# Minibinder design against ribosomal RNA large subunit methyltransferase H

The target is ribosomal RNA large subunit methyltransferase H from unclassified Candidatus Peregrinibacteria.

Target sequence: MKIRVVQVGKTKKQEIHDMVEEFLKRLRPFAKIEIIVIQPSPPSKTVTKEKCSEEEGARILKQLNGFALNGFTVAMDERGKEMTSYEFADFLNKFRSSGETLTFVIGGAYGLSENVKAHTDAILSLSKMTFTHEMVRAFLVEQIYRGFCILHKKEYHN

Starting binder: SESDRRLAKAMVAVYREAAEMNPTSPYAAGFIEQLREVDREFFPDDPEAREGAQEIFAIFENN

Predicted structure:
């Protein structure tokens, strides 16, 4: 199974980097995970947060359009659909079974543009709690790992 | 294992920061409850790593 994570900017916080790296190591038996880094657009006195997210969104969409047509894309947003760990495991299993590449999209510091969210196949939420964009990276790989652990137990005991 | 201890340490740091950003959130309990289900899966047979995981639970319970 192939998973892509498209993120705006490199991970700067050491503890988030460390958490992501440790989960990526544990994920190697289950999936090939590719991290794709989109150049951020920093705000200024003359460039609004919305314009920053729109510029980042254009780069995200260009990246997504360069992928194969038979993939599935998920925007990560706090207002998206919430899933239990068991629901998320079933979600992962659909793409493991179909062979489609599953792509998660994480916005920059000011979130994803509406245009990106309108052009992805789904919008999911990790929690209604407030997270930084870098925290979302760590919690996403944790949830992916938890999902594969759930699937592994079901298969082992079936 | 050293890997389990590295992961536990990193998770404690990240979850502590998340709790600090959400001091009164009604969603914290639901978010953290999922960790209780996989504690042994993330940190099998490593008491120090499991103590780190228990610290995460305490962070959210003592808001």
């Amino acid at each position: 199974m192939k998973i892509r994570v498209v993120q705006v900017g490199k991970t700067k916080k050491q503890e988030i980097h460390d958490m992501v790296e440790e989960f990526l190591k544990r994920l190697r038996p289950f999936a090939k995970i590719e991290i794709i880094v989109i150049q951020p657009s920093p705000p200024s006195k003359t460039v609004t947060k919305e314009k920053c997210s729109e510029e980042e969104g254009a780069r995200i969409l260009k990246q997504l359009n360069g992928f194969a047509l038979n993939g599935f894309t998920v925007a990560m947003d706090e207002r998206g659909k919430e899933m239990t760990s068991y629901e998320f495991a079933d979600f992962l299993n659909k793409f493991r079974s179909s062979g489609e590449t599953l792509t998660f999209v994480i916005g920059g510091a000011y979130g994803l543009s509406e245009n990106v969210k309108a052009h992805t196949d789904a919008i999911l939420s990790l929690s209604k709690m407030t997270f930084t964009h870098e925290m979302v990276r760590a919690f996403l790989v944790e949830q992916i790992y938890r999902g594969f652990c759930i699937l592994h137990k079901k298969e082992y005991h079936n | 294992s050293e890997s389990d201890r590295r992961l536990a340490k990193a998770m404690v740091a990240v979850y502590r920061e998340a709790a600090e950003m959400n001091p009164t959130s009604p969603y914290a309990a639901g978010f953290i409850e999922q960790l209780r289900e996989v504690d042994r899966e993330f940190f099998p047979d490593d008491p120090e790593a499991r103590e780190g995981a228990q610290e995460i639970f305490a962070i959210f319970e003592n808001n």

All structures and outcomes here come from computed predictions, not from measurements.

## The aromatic contacts and their surroundings

In round 1, Tyr15Asp with Leu35Glu seems, by prediction, to diminish affinity severely. The binder's Tyr15 rests against target Phe139 and Glu142 and hydrogen-bonds to the latter, while its Leu35 only grazes Glu142 and Arg146. The variant cannot be placed reliably on the target. New acids near Glu142 could be repelled, but neither mutation is tested alone. The starting design stays the parent, the design on which mutations are made until a variant outranks it.

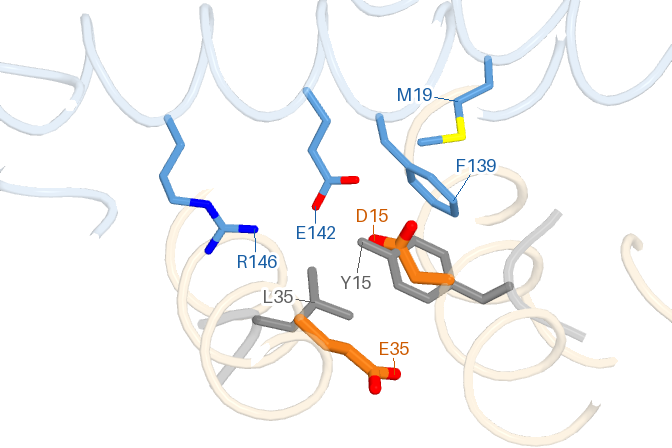
Tyr15Asp and Leu35Glu on the parent's pose, with old side chains gray, new ones orange, and target Met19, Phe139, Glu142 and Arg146 blue. These views use one predicted model apiece and draw its polar contacts as dashes; the description keeps to bonds found in a majority of the models.

Given Phe31Val in round 2, the model would expect weaker binding. Phe31, in the binder's helix 2, covers target Ser127, Met129, Phe131 and Phe139, whereas valine reaches only Met129. This largely nonpolar patch probably needs a broader side chain.

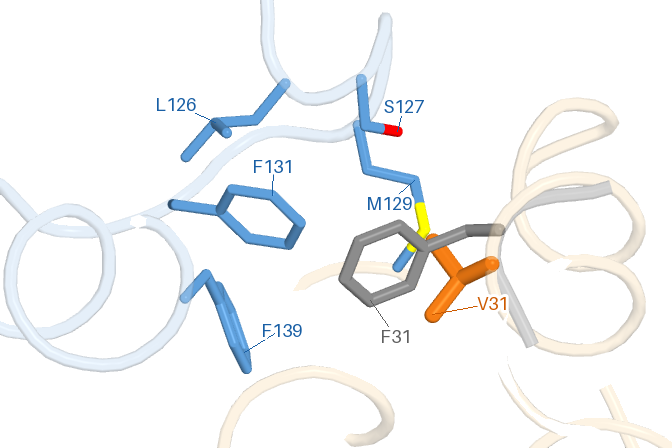
Phe31Val beside target Ser127, Met129, Phe131 and Phe139.

Round 3 pairs Tyr15Leu with Gln34Glu, and the predicted effect on binding is strongly unfavorable. Leucine keeps the contact with target Phe139 but has no hydroxyl to offer Glu142. The binder's Glu34 retains a backbone hydrogen bond with target Arg146 but loses glutamine's bond to Gln143. Either loss could be responsible.

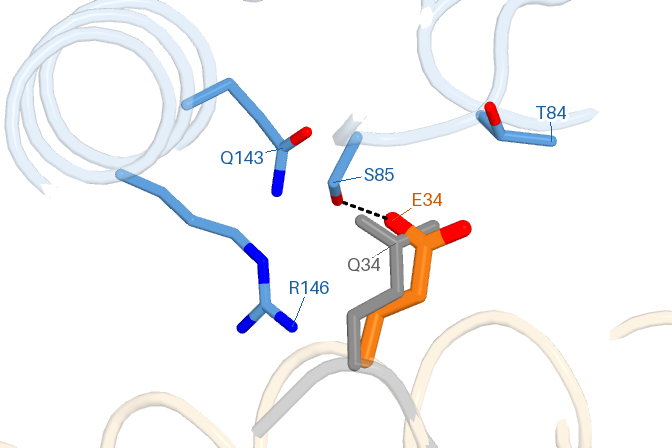
Gln34Glu with target Gln143 and Arg146.

Benchmarked against the parent, the Phe31Gln variant of round 4 ranks lower for predicted binding. Like valine, glutamine holds only target Met129. It is longer, but its polar amide is probably a poor substitute for a ring lying against target Phe131 and Phe139.

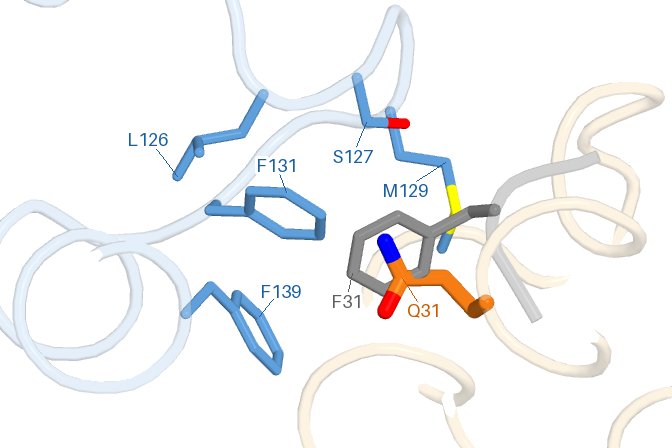
Phe31Gln near target Met129, Phe131 and Phe139.

For round 5's variant, Val14Ile with Phe31Gln, computed affinity declines steeply. In the binder's helix 1, isoleucine meets the same target residues as valine: Glu15, Ile16, Met19 and Phe139. The binder's Gln31 now only skims its patch. The drop exceeds that for Phe31Gln alone, so the added bulk at position 14 may be unwelcome, at least in this combination.

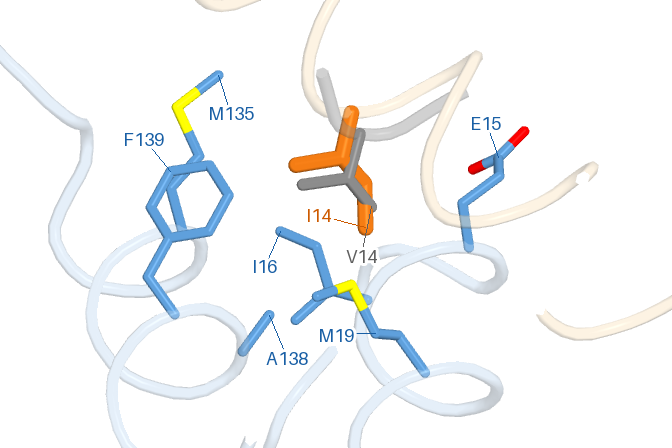
Val14Ile among target Glu15, Ile16, Met19 and Phe139.

In round 6, modelled engagement of the target wanes with Asn22Ser and Ala28Gly. Asn22, in the binder's loop, lies against target Met129 and Thr130 and hydrogen-bonds to the Thr130 backbone; the shorter serine keeps only Met129. Glycine gives up alanine's contact with Met129 and may also loosen helix 2. Their separate shares are unknown.

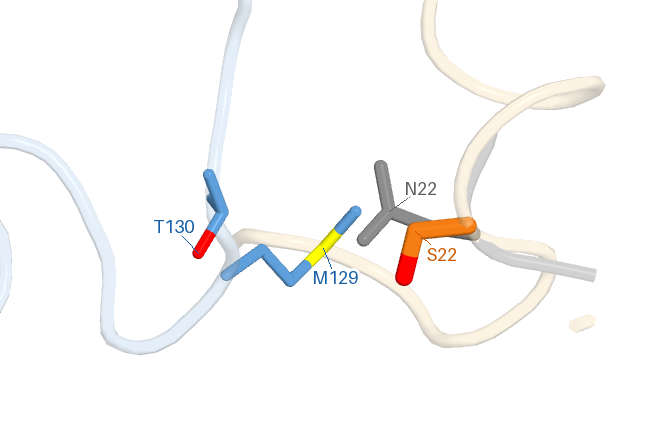
Asn22Ser next to target Met129 and Thr130.

Round 7's Phe60Ile seems to diminish predicted affinity. From the binder's helix 3, Phe60 reaches target Met129, but isoleucine makes no lasting contact. The binder's Ala28 also loses Met129, suggesting that the ring helps arrange the surface around that methionine. The parent is still the starting design.

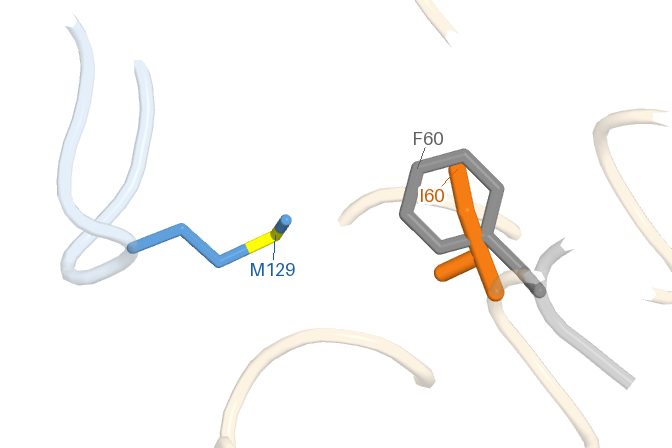
Phe60Ile and target Met129.

## The polar edge of helix 1 and the loop

Given Asp4Pro and Glu17Asn in round 8, the model would expect improved binding. Proline forfeits the salt bridge from the binder's Asp4 to target Arg26. The binder's Glu17 touches target Met135 and pairs with Lys13, but also sits near the like-charged Glu15. Neutral asparagine gives up those contacts and hydrogen-bonds to Glu15, plausibly turning repulsion into attraction. This variant becomes the parent.

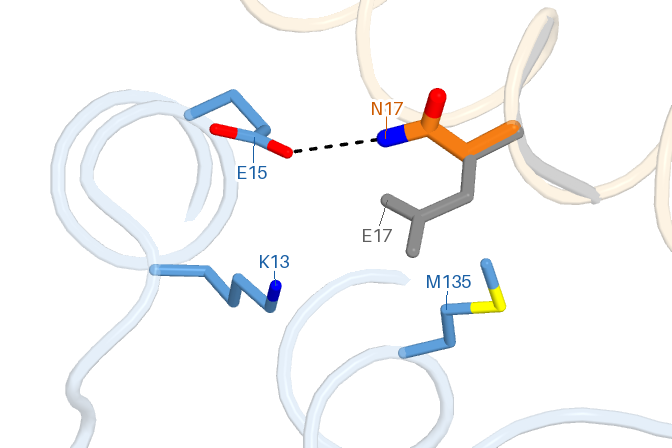
Glu17Asn with target Lys13, Glu15 and Met135.

Round 9 brings Pro4Asp, whose computed effect on binding is favorable. Unlike proline, aspartate forms a salt bridge with target Arg26. Farther away, the binder's Met11 and Gln34 gain contact with target Glu142 and its Glu37 pairs with Arg146, while its Phe31 leaves Ser127 and Phe139. This variant becomes the parent. It differs from the start only by Glu17Asn, so that mutation accounts for the overall gain.

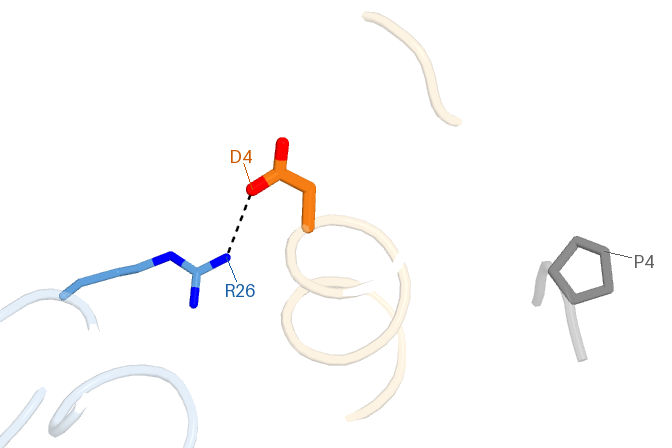
Pro4Asp near target Arg26, with the previous binder laid onto the new pose.

Benchmarked against this parent, round 10's Ser25Gln ranks far lower for predicted binding. Ser25, in the binder's loop, only brushes target Met129, and glutamine finds no stable partner. These contacts do not explain so large a drop. Serine may help shape the turn into helix 2.

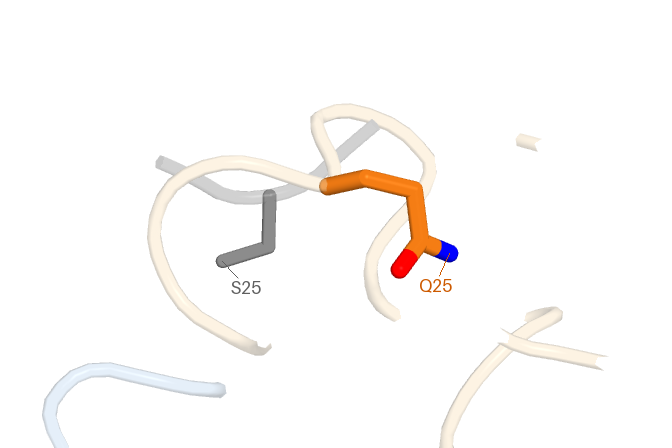
Ser25Gln, with the previous binder laid onto the new pose and no target residue close enough to draw.

## The packing faces of the helices

For the Ala18Val variant in round 11, predicted affinity holds about steady. At this position in the binder's helix 1, valine meets target Phe131, Met135 and Phe139 just as alanine does. The pocket appears to accept a little more bulk without rewarding it, and the parent keeps alanine.

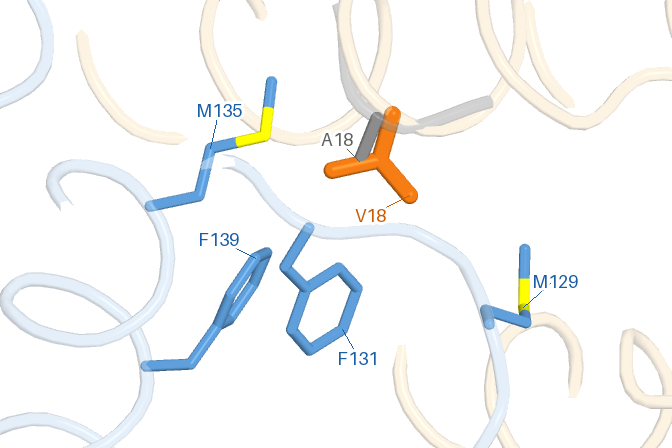
Ala18Val against target Phe131, Met135 and Phe139.

With Ala18Leu in round 12, computed engagement of the target falls sharply. Leucine keeps alanine's partners and adds target Met129, yet the binder's Met11 and Gln34 lose target Glu142, and its Glu37 loses Arg146. The longer side chain probably overfills the pocket and shifts the binder, so extra local contact need not mean a better fit.

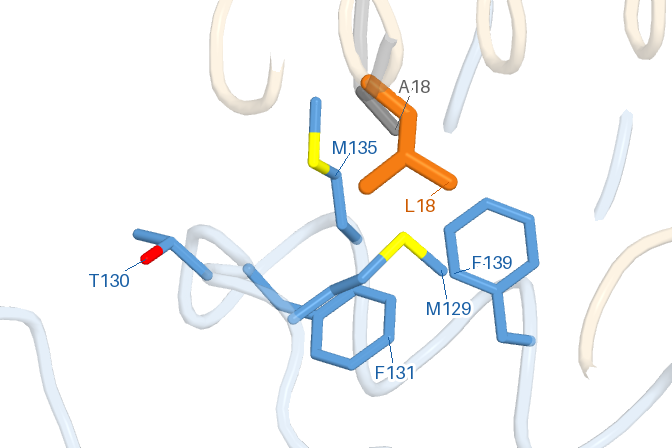
Ala18Leu among target Met129, Phe131, Met135 and Phe139.

Leu7Gln, in round 13, seems to diminish predicted affinity greatly. The binder's Leu7 nestles among target Met19, Glu22, Phe23 and Arg26, while glutamine keeps only Glu22. The binder's Ser3 also loses its hydrogen bonds to target Glu22 and Arg26, and its Asp4 loses the salt bridge. Leucine's nonpolar packing probably holds this end of helix 1 where those polar bonds can form.

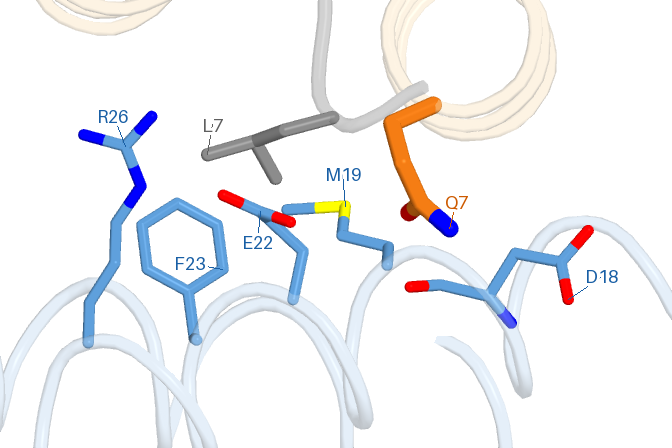
Leu7Gln with target Met19, Glu22, Phe23 and Arg26.

Given Val38Thr and Phe60Val in round 14, the model would expect much weaker binding. At binder position 38, valine and threonine alike only graze target Glu142 and Arg146. At position 60, valine loses the ring's faint contact with target Met129. Such small changes explain little; poorer packing within the binder is possible, and would also fit round 7.

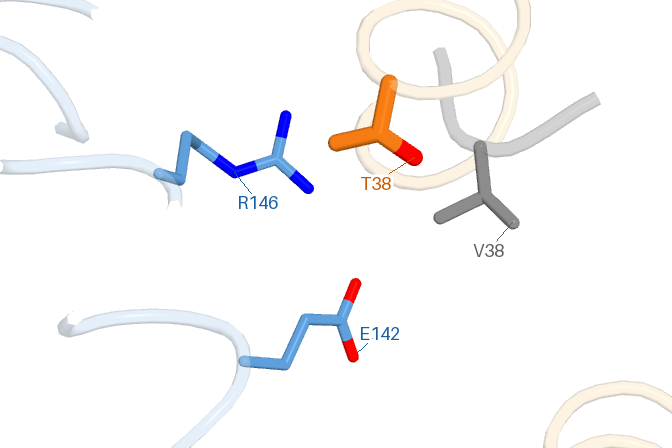
Val38Thr near target Glu142 and Arg146.

Round 15 combines Ala18Trp and Glu41Asp, with a strongly unfavorable predicted effect on binding. Tryptophan gains target Met129 but loses Phe139, consistent with the crowding inferred for leucine. In the binder's helix 2, the shorter Asp41 fails to keep glutamate's salt bridge to target Arg146. Both mutations may contribute.

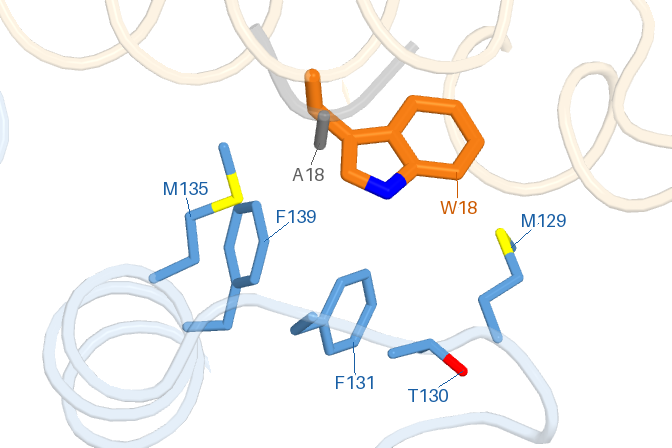
Ala18Trp beside target Met129, Phe131, Met135 and Phe139.

## The rim and the Met129 patch

Benchmarked against the parent, round 16's Ala10Leu ranks about equally for predicted binding. Leucine keeps alanine's contacts with target Asp18 and Met19 and extends to Glu15. Meanwhile the binder's Ser3 loses its hydrogen bond to target Glu22, and its Leu7 slips off Met19. Gains and losses may cancel, and the parent keeps alanine.

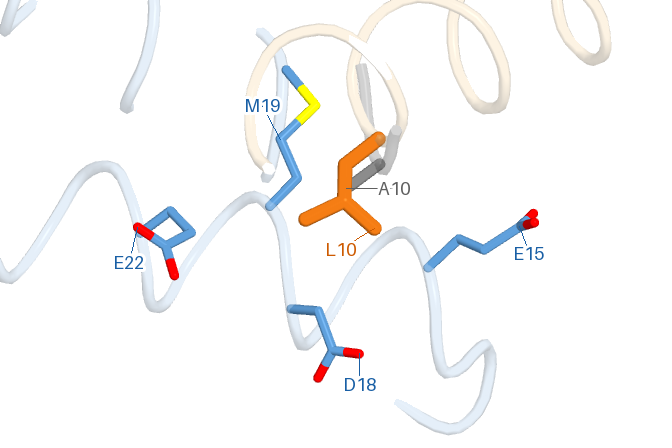
Ala10Leu with target Glu15, Asp18, Met19 and Glu22.

For round 17's variant, Phe31Gln on the Asn17 parent, modelled affinity declines steeply. Here the binder's Phe31 rests on target Met129 and Phe131, whereas glutamine leaves both and just brushes Leu126. As in round 4, the patch appears to prefer a large nonpolar side chain.

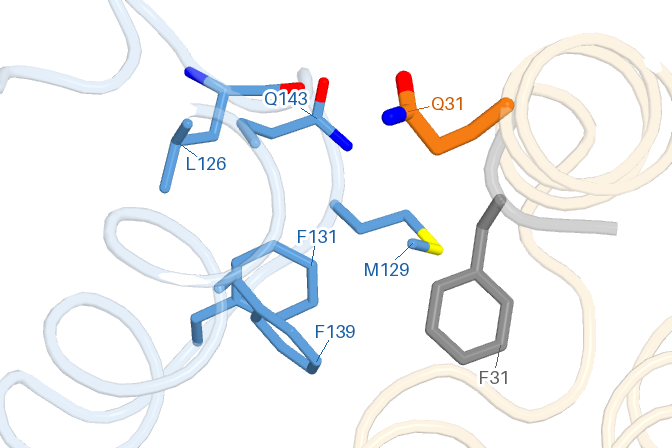
Phe31Gln near target Leu126, Met129 and Phe131.

In round 18, predicted engagement of the target drops sharply with Asn22Trp and Gln34Asn. In the parent, the binder's Asn22 hydrogen-bonds to the target's Thr130 backbone, and its Gln34 to Glu142 and Gln143. The variant has no dependable placement, so its contacts are unknown. Tryptophan may be too bulky and asparagine too short, but the round cannot separate them.

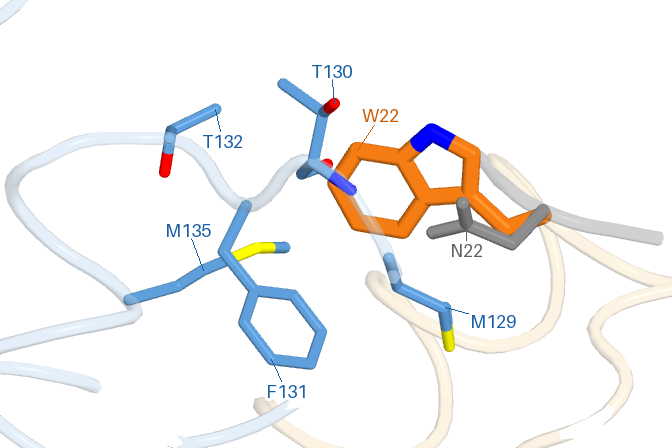
Asn22Trp with target Met129, Thr130 and Phe131.

## The whole interface

The best design is the parent from round 9, which carries Glu17Asn alone. It ranks far above the start for predicted binding, and its interface is modelled with confidence.

Final binder: SESDRRLAKAMVAVYRNAAEMNPTSPYAAGFIEQLREVDREFFPDDPEAREGAQEIFAIFENN

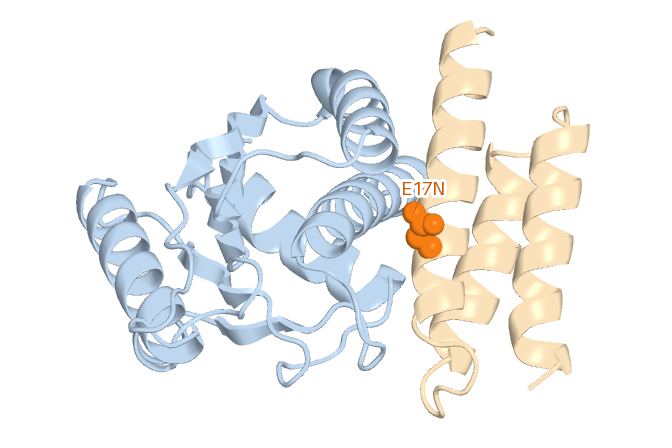
The final complex, with the target pale blue, the binder pale orange and the changed side chain, Asn17, as orange spheres.

The predictions favor a binder with well-fitted nonpolar anchors: leucine at position 7 against target Met19 and Phe23, and phenylalanine at 31 against target Met129 and Phe131. Glutamine fares poorly at both, as does valine at 31. Binder position 18 should stay small, alanine or valine, since longer side chains appear to crowd the target's Phe131, Met135 and Phe139 pocket. Position 10 accepts alanine or leucine.

Around these anchors, the predictions favor polar groups matched to their neighbors: neutral asparagine at binder position 17 instead of an acid beside target Glu15, and aspartate at 4 facing target Arg26. The binder's Ser25 and Phe60 are worth keeping despite little direct contact.

Evidence from paired mutations is less certain, but supports keeping the binder's Val14 and Tyr15 against target Phe139, its Asn22 at the Thr130 backbone, its Gln34 near Glu142 and Gln143, and its Glu41 within reach of Arg146. Overall, the predictions discourage polar replacements for the anchors, extra bulk in the tight pocket, and acids placed beside the target's own.